# Designing a minibinder against mycoredoxin

The target is mycoredoxin: MDFTPESGTITMFSTTWCGYCNRLKKQLDAKGIGYNEVNIEEVEGTAELVEKLNGGNQTVPTVLFPDGTAATNPSAAEVEKRLAA

The starting binder is: NDIDFSRVRSMKDGHDAMDVQIDQILRDNGLDPKDEAASDRVFPILEARYQMRFREHMRRLNQ

Predicted starting complex, target first:
Amino acid sequence: MDFTPESGTITMFSTTWCGYCNRLKKQLDAKGIGYNEVNIEEVEGTAELVEKLNGGNQTVPTVLFPDGTAATNPSAAEVEKRLAA
Amino acid sequence: NDIDFSRVRSMKDGHDAMDVQIDQILRDNGLDPKDEAASDRVFPILEARYQMRFREHMRRLNQ
Repeated sequence: MDFTPESGTITMFSTTWCGYCNRLKKQLDAKGIGYNEVNIEEVEGTAELVEKLNGGNQTVPTVLFPDGTAATNPSAAEVEKRLAA
Repeated sequence: NDIDFSRVRSMKDGHDAMDVQIDQILRDNGLDPKDEAASDRVFPILEARYQMRFREHMRRLNQ
């Protein structure tokens, strides 16, 4: 399954009990930035994908951008900046 | 300034309570509660303090 998002949005890899994930979602909502949330505890293979994207850990939130690059636990400002680039 | 866990019924409740504490900390230090950068510096401290306590509390509620 290809998780790369459409231009202008992001894919956020998360878990249900992730405080940083919930905070980032609130901040992105306030900025009007769309995101596709993928729970790595629920979607088979995605914990391993996040580990590859992060270089050896399953840290969430992990954000996948339309250009195929990823960021580990980015700020909302960083997400906004990279989407505007 | 500790969170009263008896009122927390979801992770949203817990993080809403943390948001209130963050705002108060910013005000107590003469900072604007709407300053996202300042708020982002406080959040990790409170998240580390409360994350395991929230998870354990929610586990007990779901039993």

All structures and binding outcomes here come from computation, and none has been measured.

## Around target Y20 and the nearby positive charges

F43L shrinks a phenylalanine on binder helix 2 that rests against target G19, Y20 and R23. Which should bind more tightly, this mutant or the baseline, meaning the best design so far?

Prediction: The baseline, by a wide margin. The mutant cannot be placed reliably on the target, suggesting that leucine cannot replace the broad aromatic ring.

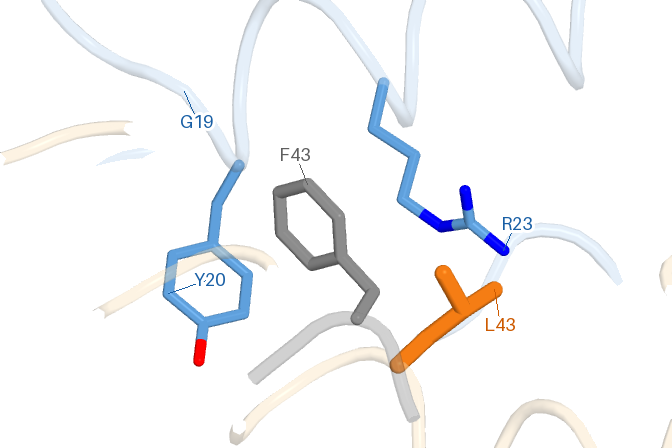
F43L overlaid on the earlier pose near target G19, Y20 and R23, with the old side chain gray, the new one orange and target residues blue. Only one of the repeated predictions is pictured each time, with dashes for its possible hydrogen bonds; some don't hold up in repeat predictions, and the text doesn't count them.

E47W puts tryptophan in place of a helix 2 glutamate that lies against target Y20. Does this edit raise affinity?

Prediction: No, it lowers affinity. No dependable binding arrangement emerges, so perhaps the large ring is hard to accommodate in this baseline.

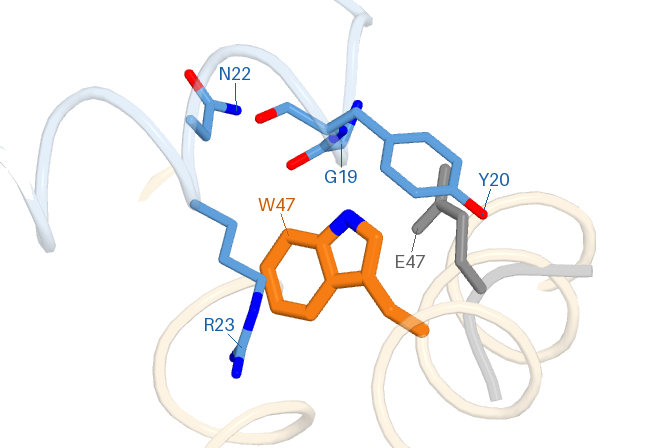
E47W overlaid on the earlier pose near target G19, Y20, N22 and R23.

D19Q neutralizes a helix 1 aspartate that forms salt bridges with target R23 and K26. Is the mutant worth making for tighter binding?

Prediction: No, it probably binds far worse. Its placement is uncertain, plausibly because a neutral amide cannot replace the charge pairing.

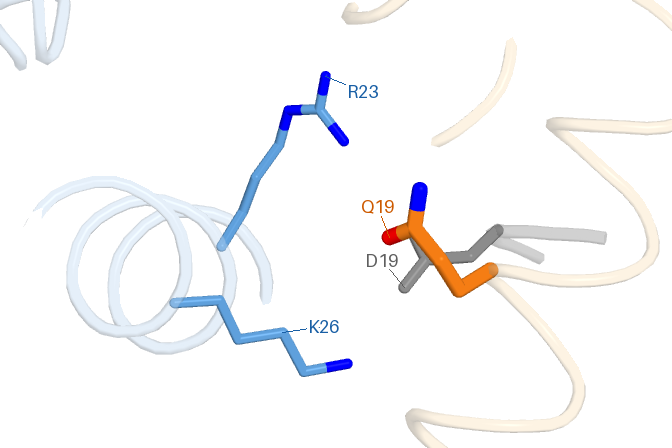
D19Q overlaid on the earlier pose near target R23 and K26.

E36H replaces the helix 2 glutamate that pairs with target K31. Does the binder attach better afterward?

Prediction: No, it attaches less well. The modelled complex is unreliable, but histidine is mostly uncharged and presumably gives up the salt bridge.

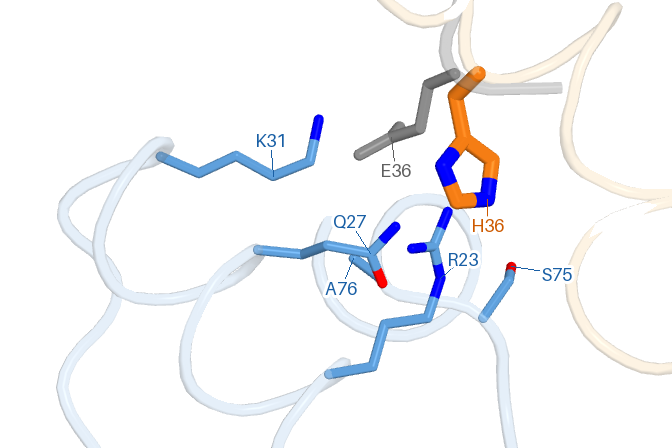
E36H overlaid on the earlier pose near target R23, Q27 and K31.

S39R swaps a small helix 2 serine, hydrogen-bonded to target R23, for arginine. Between mutant and baseline, which should hold more tightly?

Prediction: The baseline, by far. The mutant finds no convincing position, and a long positive side chain beside target R23 likely brings both crowding and repulsion.

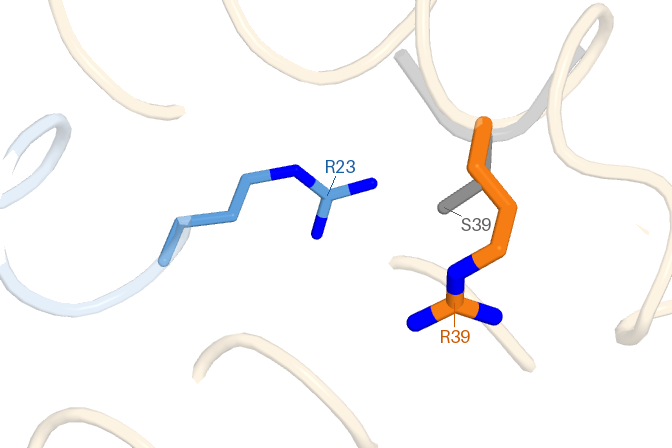
S39R overlaid on the earlier pose near target R23.

## Beside target W17 and Y20

R55I exchanges a helix 2 arginine, which only grazes target W17, for isoleucine. Is this a gain in affinity?

Prediction: No, affinity is about unchanged. Isoleucine does settle against that loop tryptophan, but the contact seems to add little, and the edit is not kept.

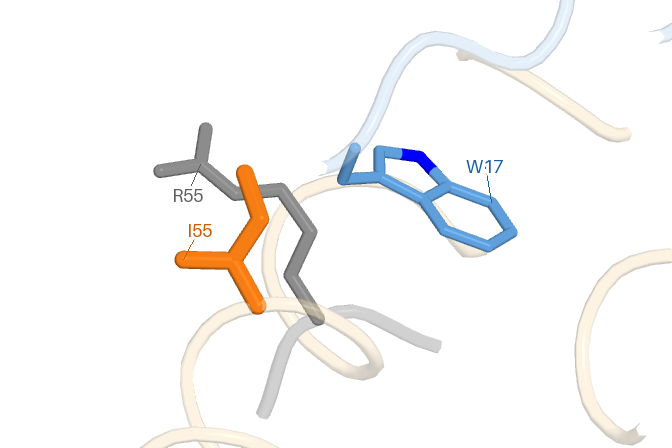
R55I beside target W17.

P44A replaces a helix 2 proline that sits against target Y20. Is this one worth synthesizing for a tighter grip?

Prediction: Yes, it likely binds better, and P44A joins the baseline. Alanine hardly reaches target Y20, so the benefit may come from the backbone: proline lacks the amide hydrogen used in helical hydrogen bonds, while alanine favors a regular helix.

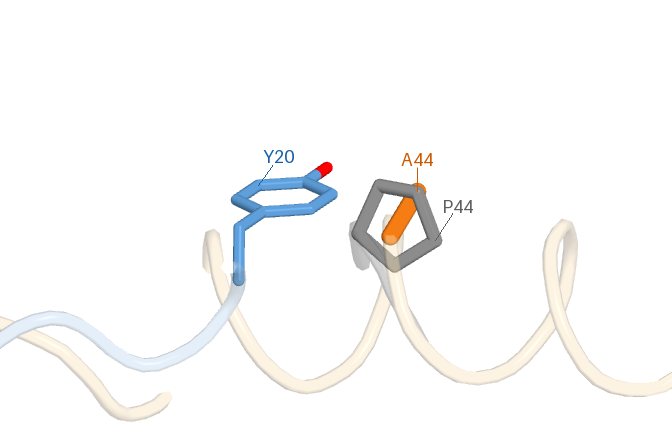
P44A beside target Y20.

Q51H changes a helix 2 glutamine that has no lasting contact with the target. Does the mutant attach better?

Prediction: No, about as before. Histidine makes no lasting contact either, which may be why little changes, and glutamine stays.

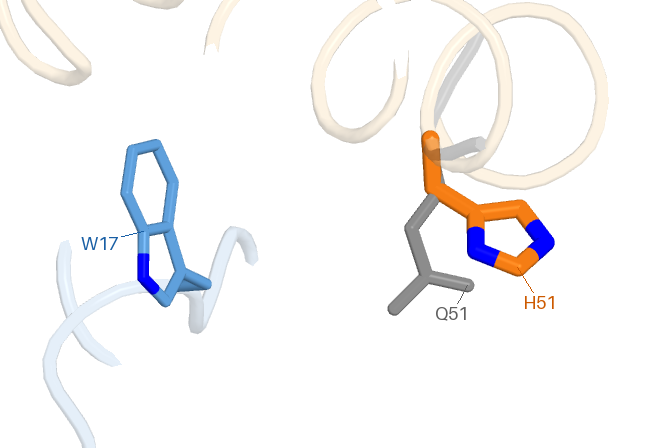
Q51H near target W17.

M11D puts aspartate where a helix 1 methionine leans on target W17. Which is expected to bind more tightly, mutant or baseline?

Prediction: The baseline. Aspartate loses the contact, although binder E36 gains a hydrogen bond to target Q27. A short, charged side chain is probably a poor partner for the aromatic surface.

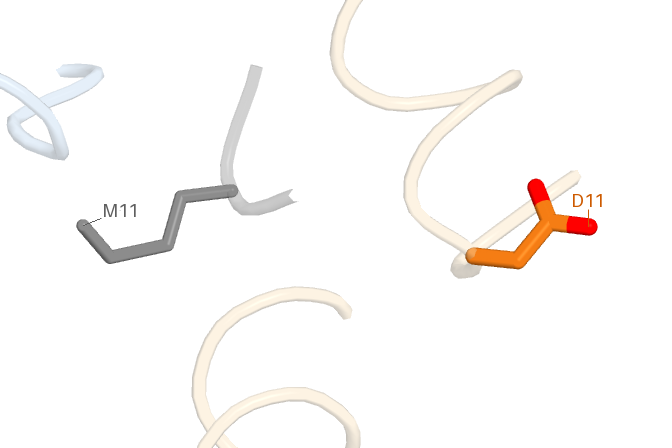
M11D, with the old binder overlaid on the new pose and no target residue close enough to draw.

R55V puts valine in place of the helix 2 arginine, which in the current baseline lies against target W17. Does affinity improve?

Prediction: No, it stays about level, and arginine is retained. Valine touches the same tryptophan, and binder Q51 gains a hydrogen bond to its backbone. Position 55 appears tolerant of quite different side chains.

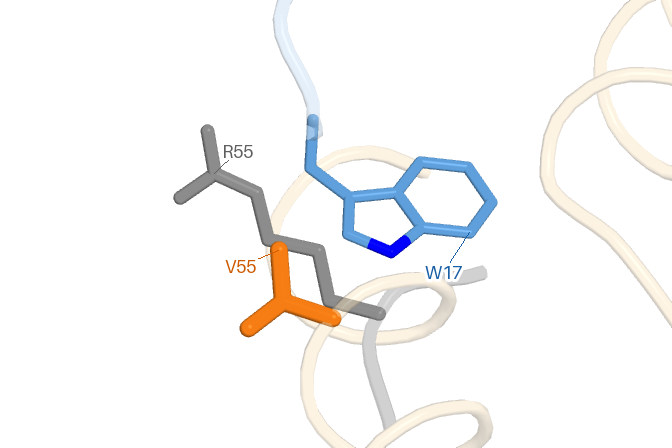
R55V beside target W17.

M11I trades the helix 1 methionine on target W17 for another hydrophobic residue. Is it worth making if tighter binding is the goal?

Prediction: No, it probably binds worse. Isoleucine touches both T16 and W17 of the target, so the contacts alone do not explain the drop. Methionine's flexible, unbranched chain may simply fit better.

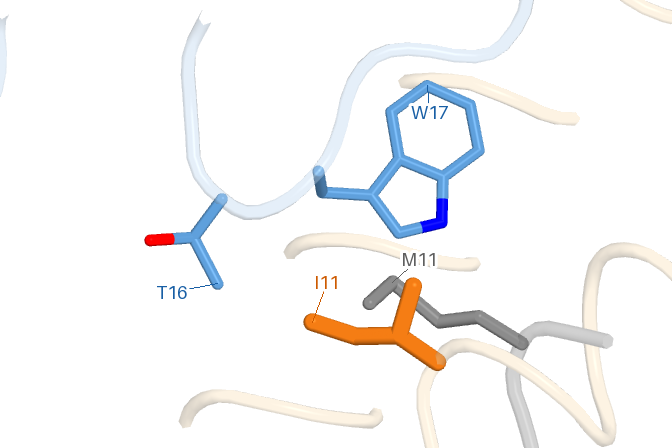
M11I beside target T16 and W17.

## Along the target helix from G19 to Q27

D19Y places tyrosine at the helix 1 aspartate, which in this baseline pairs with target K26. Does the binder hold on better?

Prediction: No, it holds less well. No trustworthy placement is found. As with glutamine here, loss of the negative charge is the likely cause.

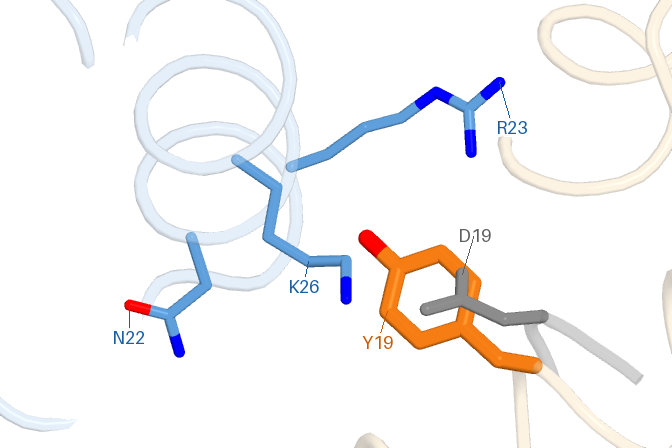
D19Y near target N22, R23 and K26.

D16A trims another helix 1 aspartate that forms a salt bridge with target K26. Which should be the tighter binder, mutant or baseline?

Prediction: The baseline. Alanine has no consistent contact with the target, which suggests that the salt bridge is useful in this design.

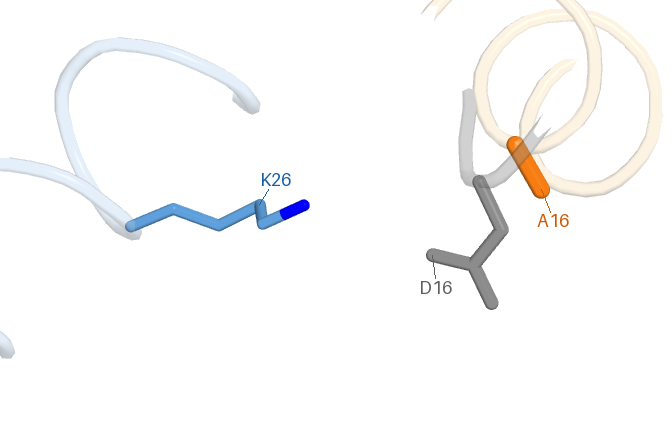
D16A near target K26.

E47W again replaces the helix 2 glutamate resting on target Y20, now in a binder carrying P44A. Does it increase affinity?

Prediction: Yes, affinity improves, and E47W is carried forward. The tryptophan spreads across target W17, G19 and Y20. Only P44A separates this mutant from the earlier, unfavorable one, so removing the proline may give the ring the room or helix geometry it needs.

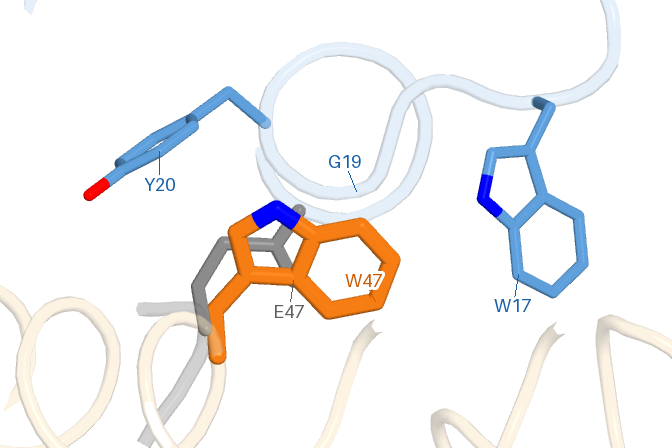
E47W beside target W17, G19 and Y20.

V20A shortens a helix 1 valine with no persistent target contact. Would it be worth synthesizing for stronger binding?

Prediction: No, it likely binds worse. Alanine also stays off the target, while binder H15 loses target G19 and binder M11 picks up target T16. Valine may help position helix 1 from within the binder.

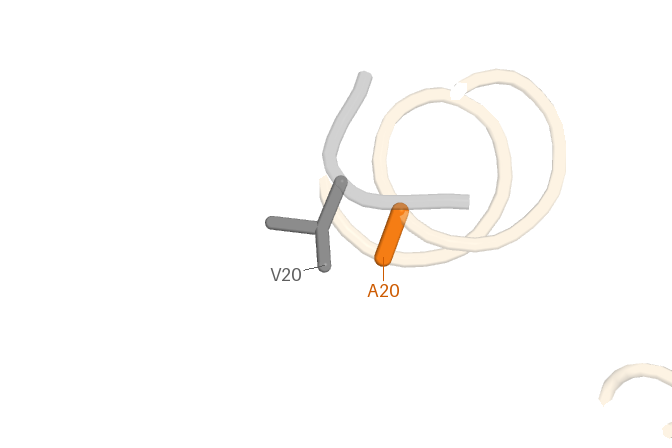
V20A, with no target residue close enough to draw.

G14F adds an aromatic side chain at a helix 1 glycine that has no regular contact with the target. Does attachment improve?

Prediction: Yes, the binder attaches better, and G14F is kept. Phenylalanine makes no regular contact itself, but binder M11 now reaches target N22 and binder H15 reaches target R23. Replacing a flexible glycine may steady or reposition the helix.

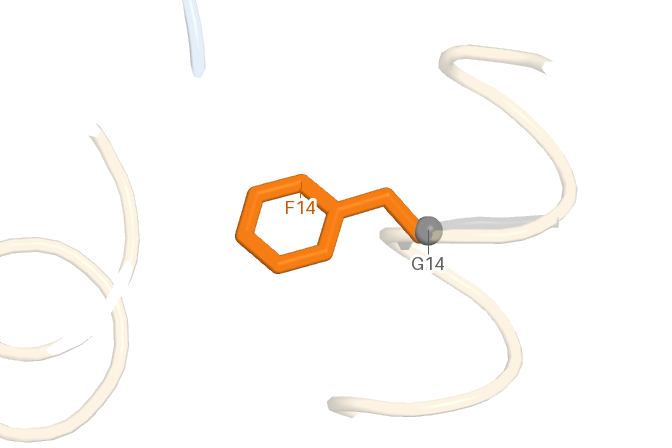
G14F, with no target residue near enough to show.

H15Q replaces a helix 1 histidine nestled against target G19, N22 and R23. Of mutant and baseline, which should bind more tightly?

Prediction: The mutant, which becomes the baseline. Glutamine lies against target K26 instead, and binder D16 loses its salt bridge to that lysine. These contact changes offer no clear explanation for the gain.

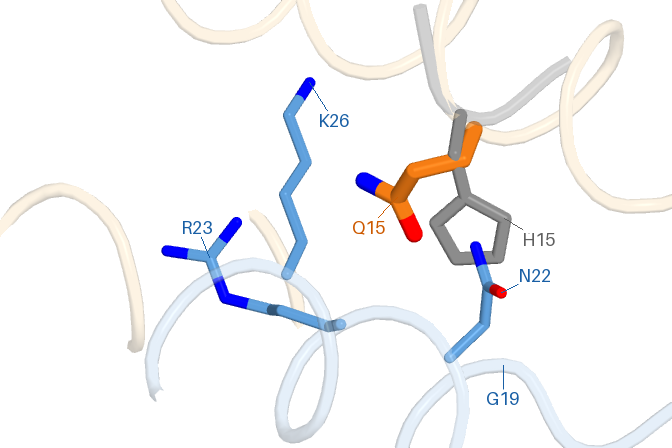
H15Q near target G19, N22, R23 and K26.

D40T changes a helix 2 aspartate that forms a salt bridge with target R23 and a hydrogen bond with target Q27. Is affinity gained?

Prediction: No, it falls sharply. Threonine manages only a hydrogen bond to target R23, and binder E36 loses its pairing with target K31. A new hydrogen bond from binder R55 to the backbone of target W17 apparently cannot offset the lost charge pairs.

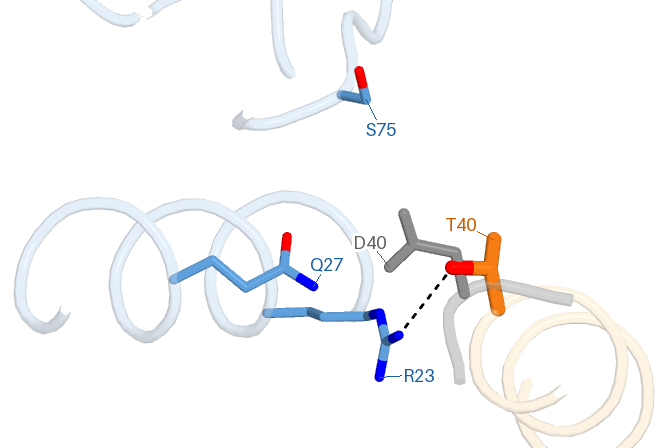
D40T near target R23, Q27 and S75.

D16Q neutralizes the helix 1 aspartate that by now only brushes target K26. Is this mutant worth making for tighter binding?

Prediction: Probably not, as binding looks unchanged, and aspartate stays. Glutamine has no stable target contact. With the salt bridge already gone after H15Q, there is presumably less to lose than with D16A.

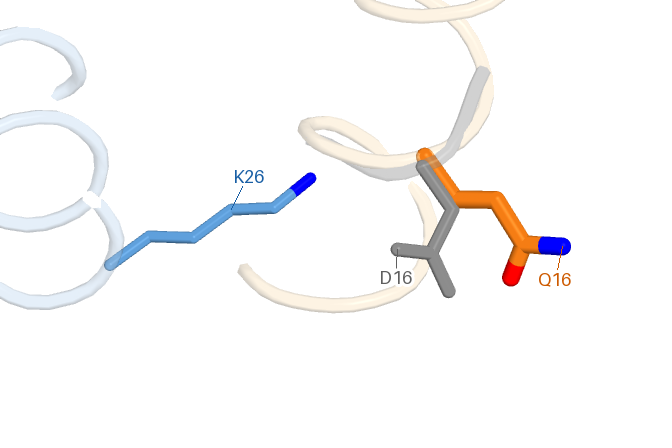
D16Q near target K26.

## The whole interface

The best design, G14F+H15Q+P44A+E47W, is predicted to bind far better than the start, and its interface is modelled with confidence.

Its sequence is: NDIDFSRVRSMKDFQDAMDVQIDQILRDNGLDPKDEAASDRVFAILWARYQMRFREHMRRLNQ

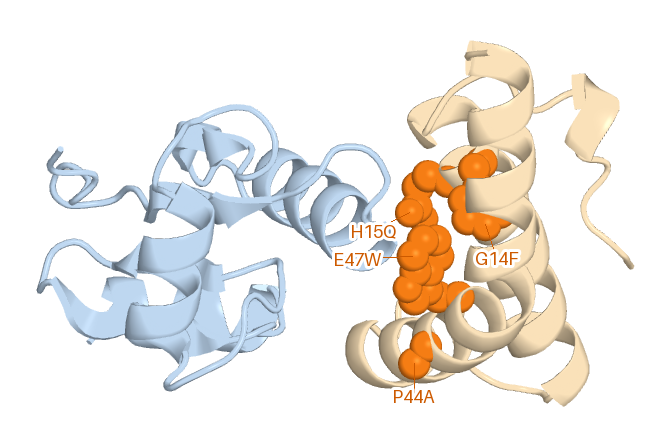
The final complex, with the target pale blue, the binder pale orange and side chains that differ from the start as orange spheres.

The predictions favor large aromatic residues over target G19 and Y20. Binder F43 and W47 supply them, though the tryptophan helps only once alanine replaces proline at position 44. Target W17 is covered by binder M11, F54 and M58, with methionine preferred to aspartate or isoleucine at position 11. The edits tried at nearby binder positions 51 and 55 make little difference.

Opposite the target's positive charges, the predictions favor acids: binder D19 for target K26, binder E36 for target K31, and binder D40 for target R23, supported by a small serine at binder position 39. On helix 1 they favor glutamine at position 15, along with phenylalanine at 14 and valine at 20, both of which seem to act indirectly. The changes to avoid, by these predictions, are removing those three acids, shrinking binder F43 and placing arginine at position 39, next to target R23.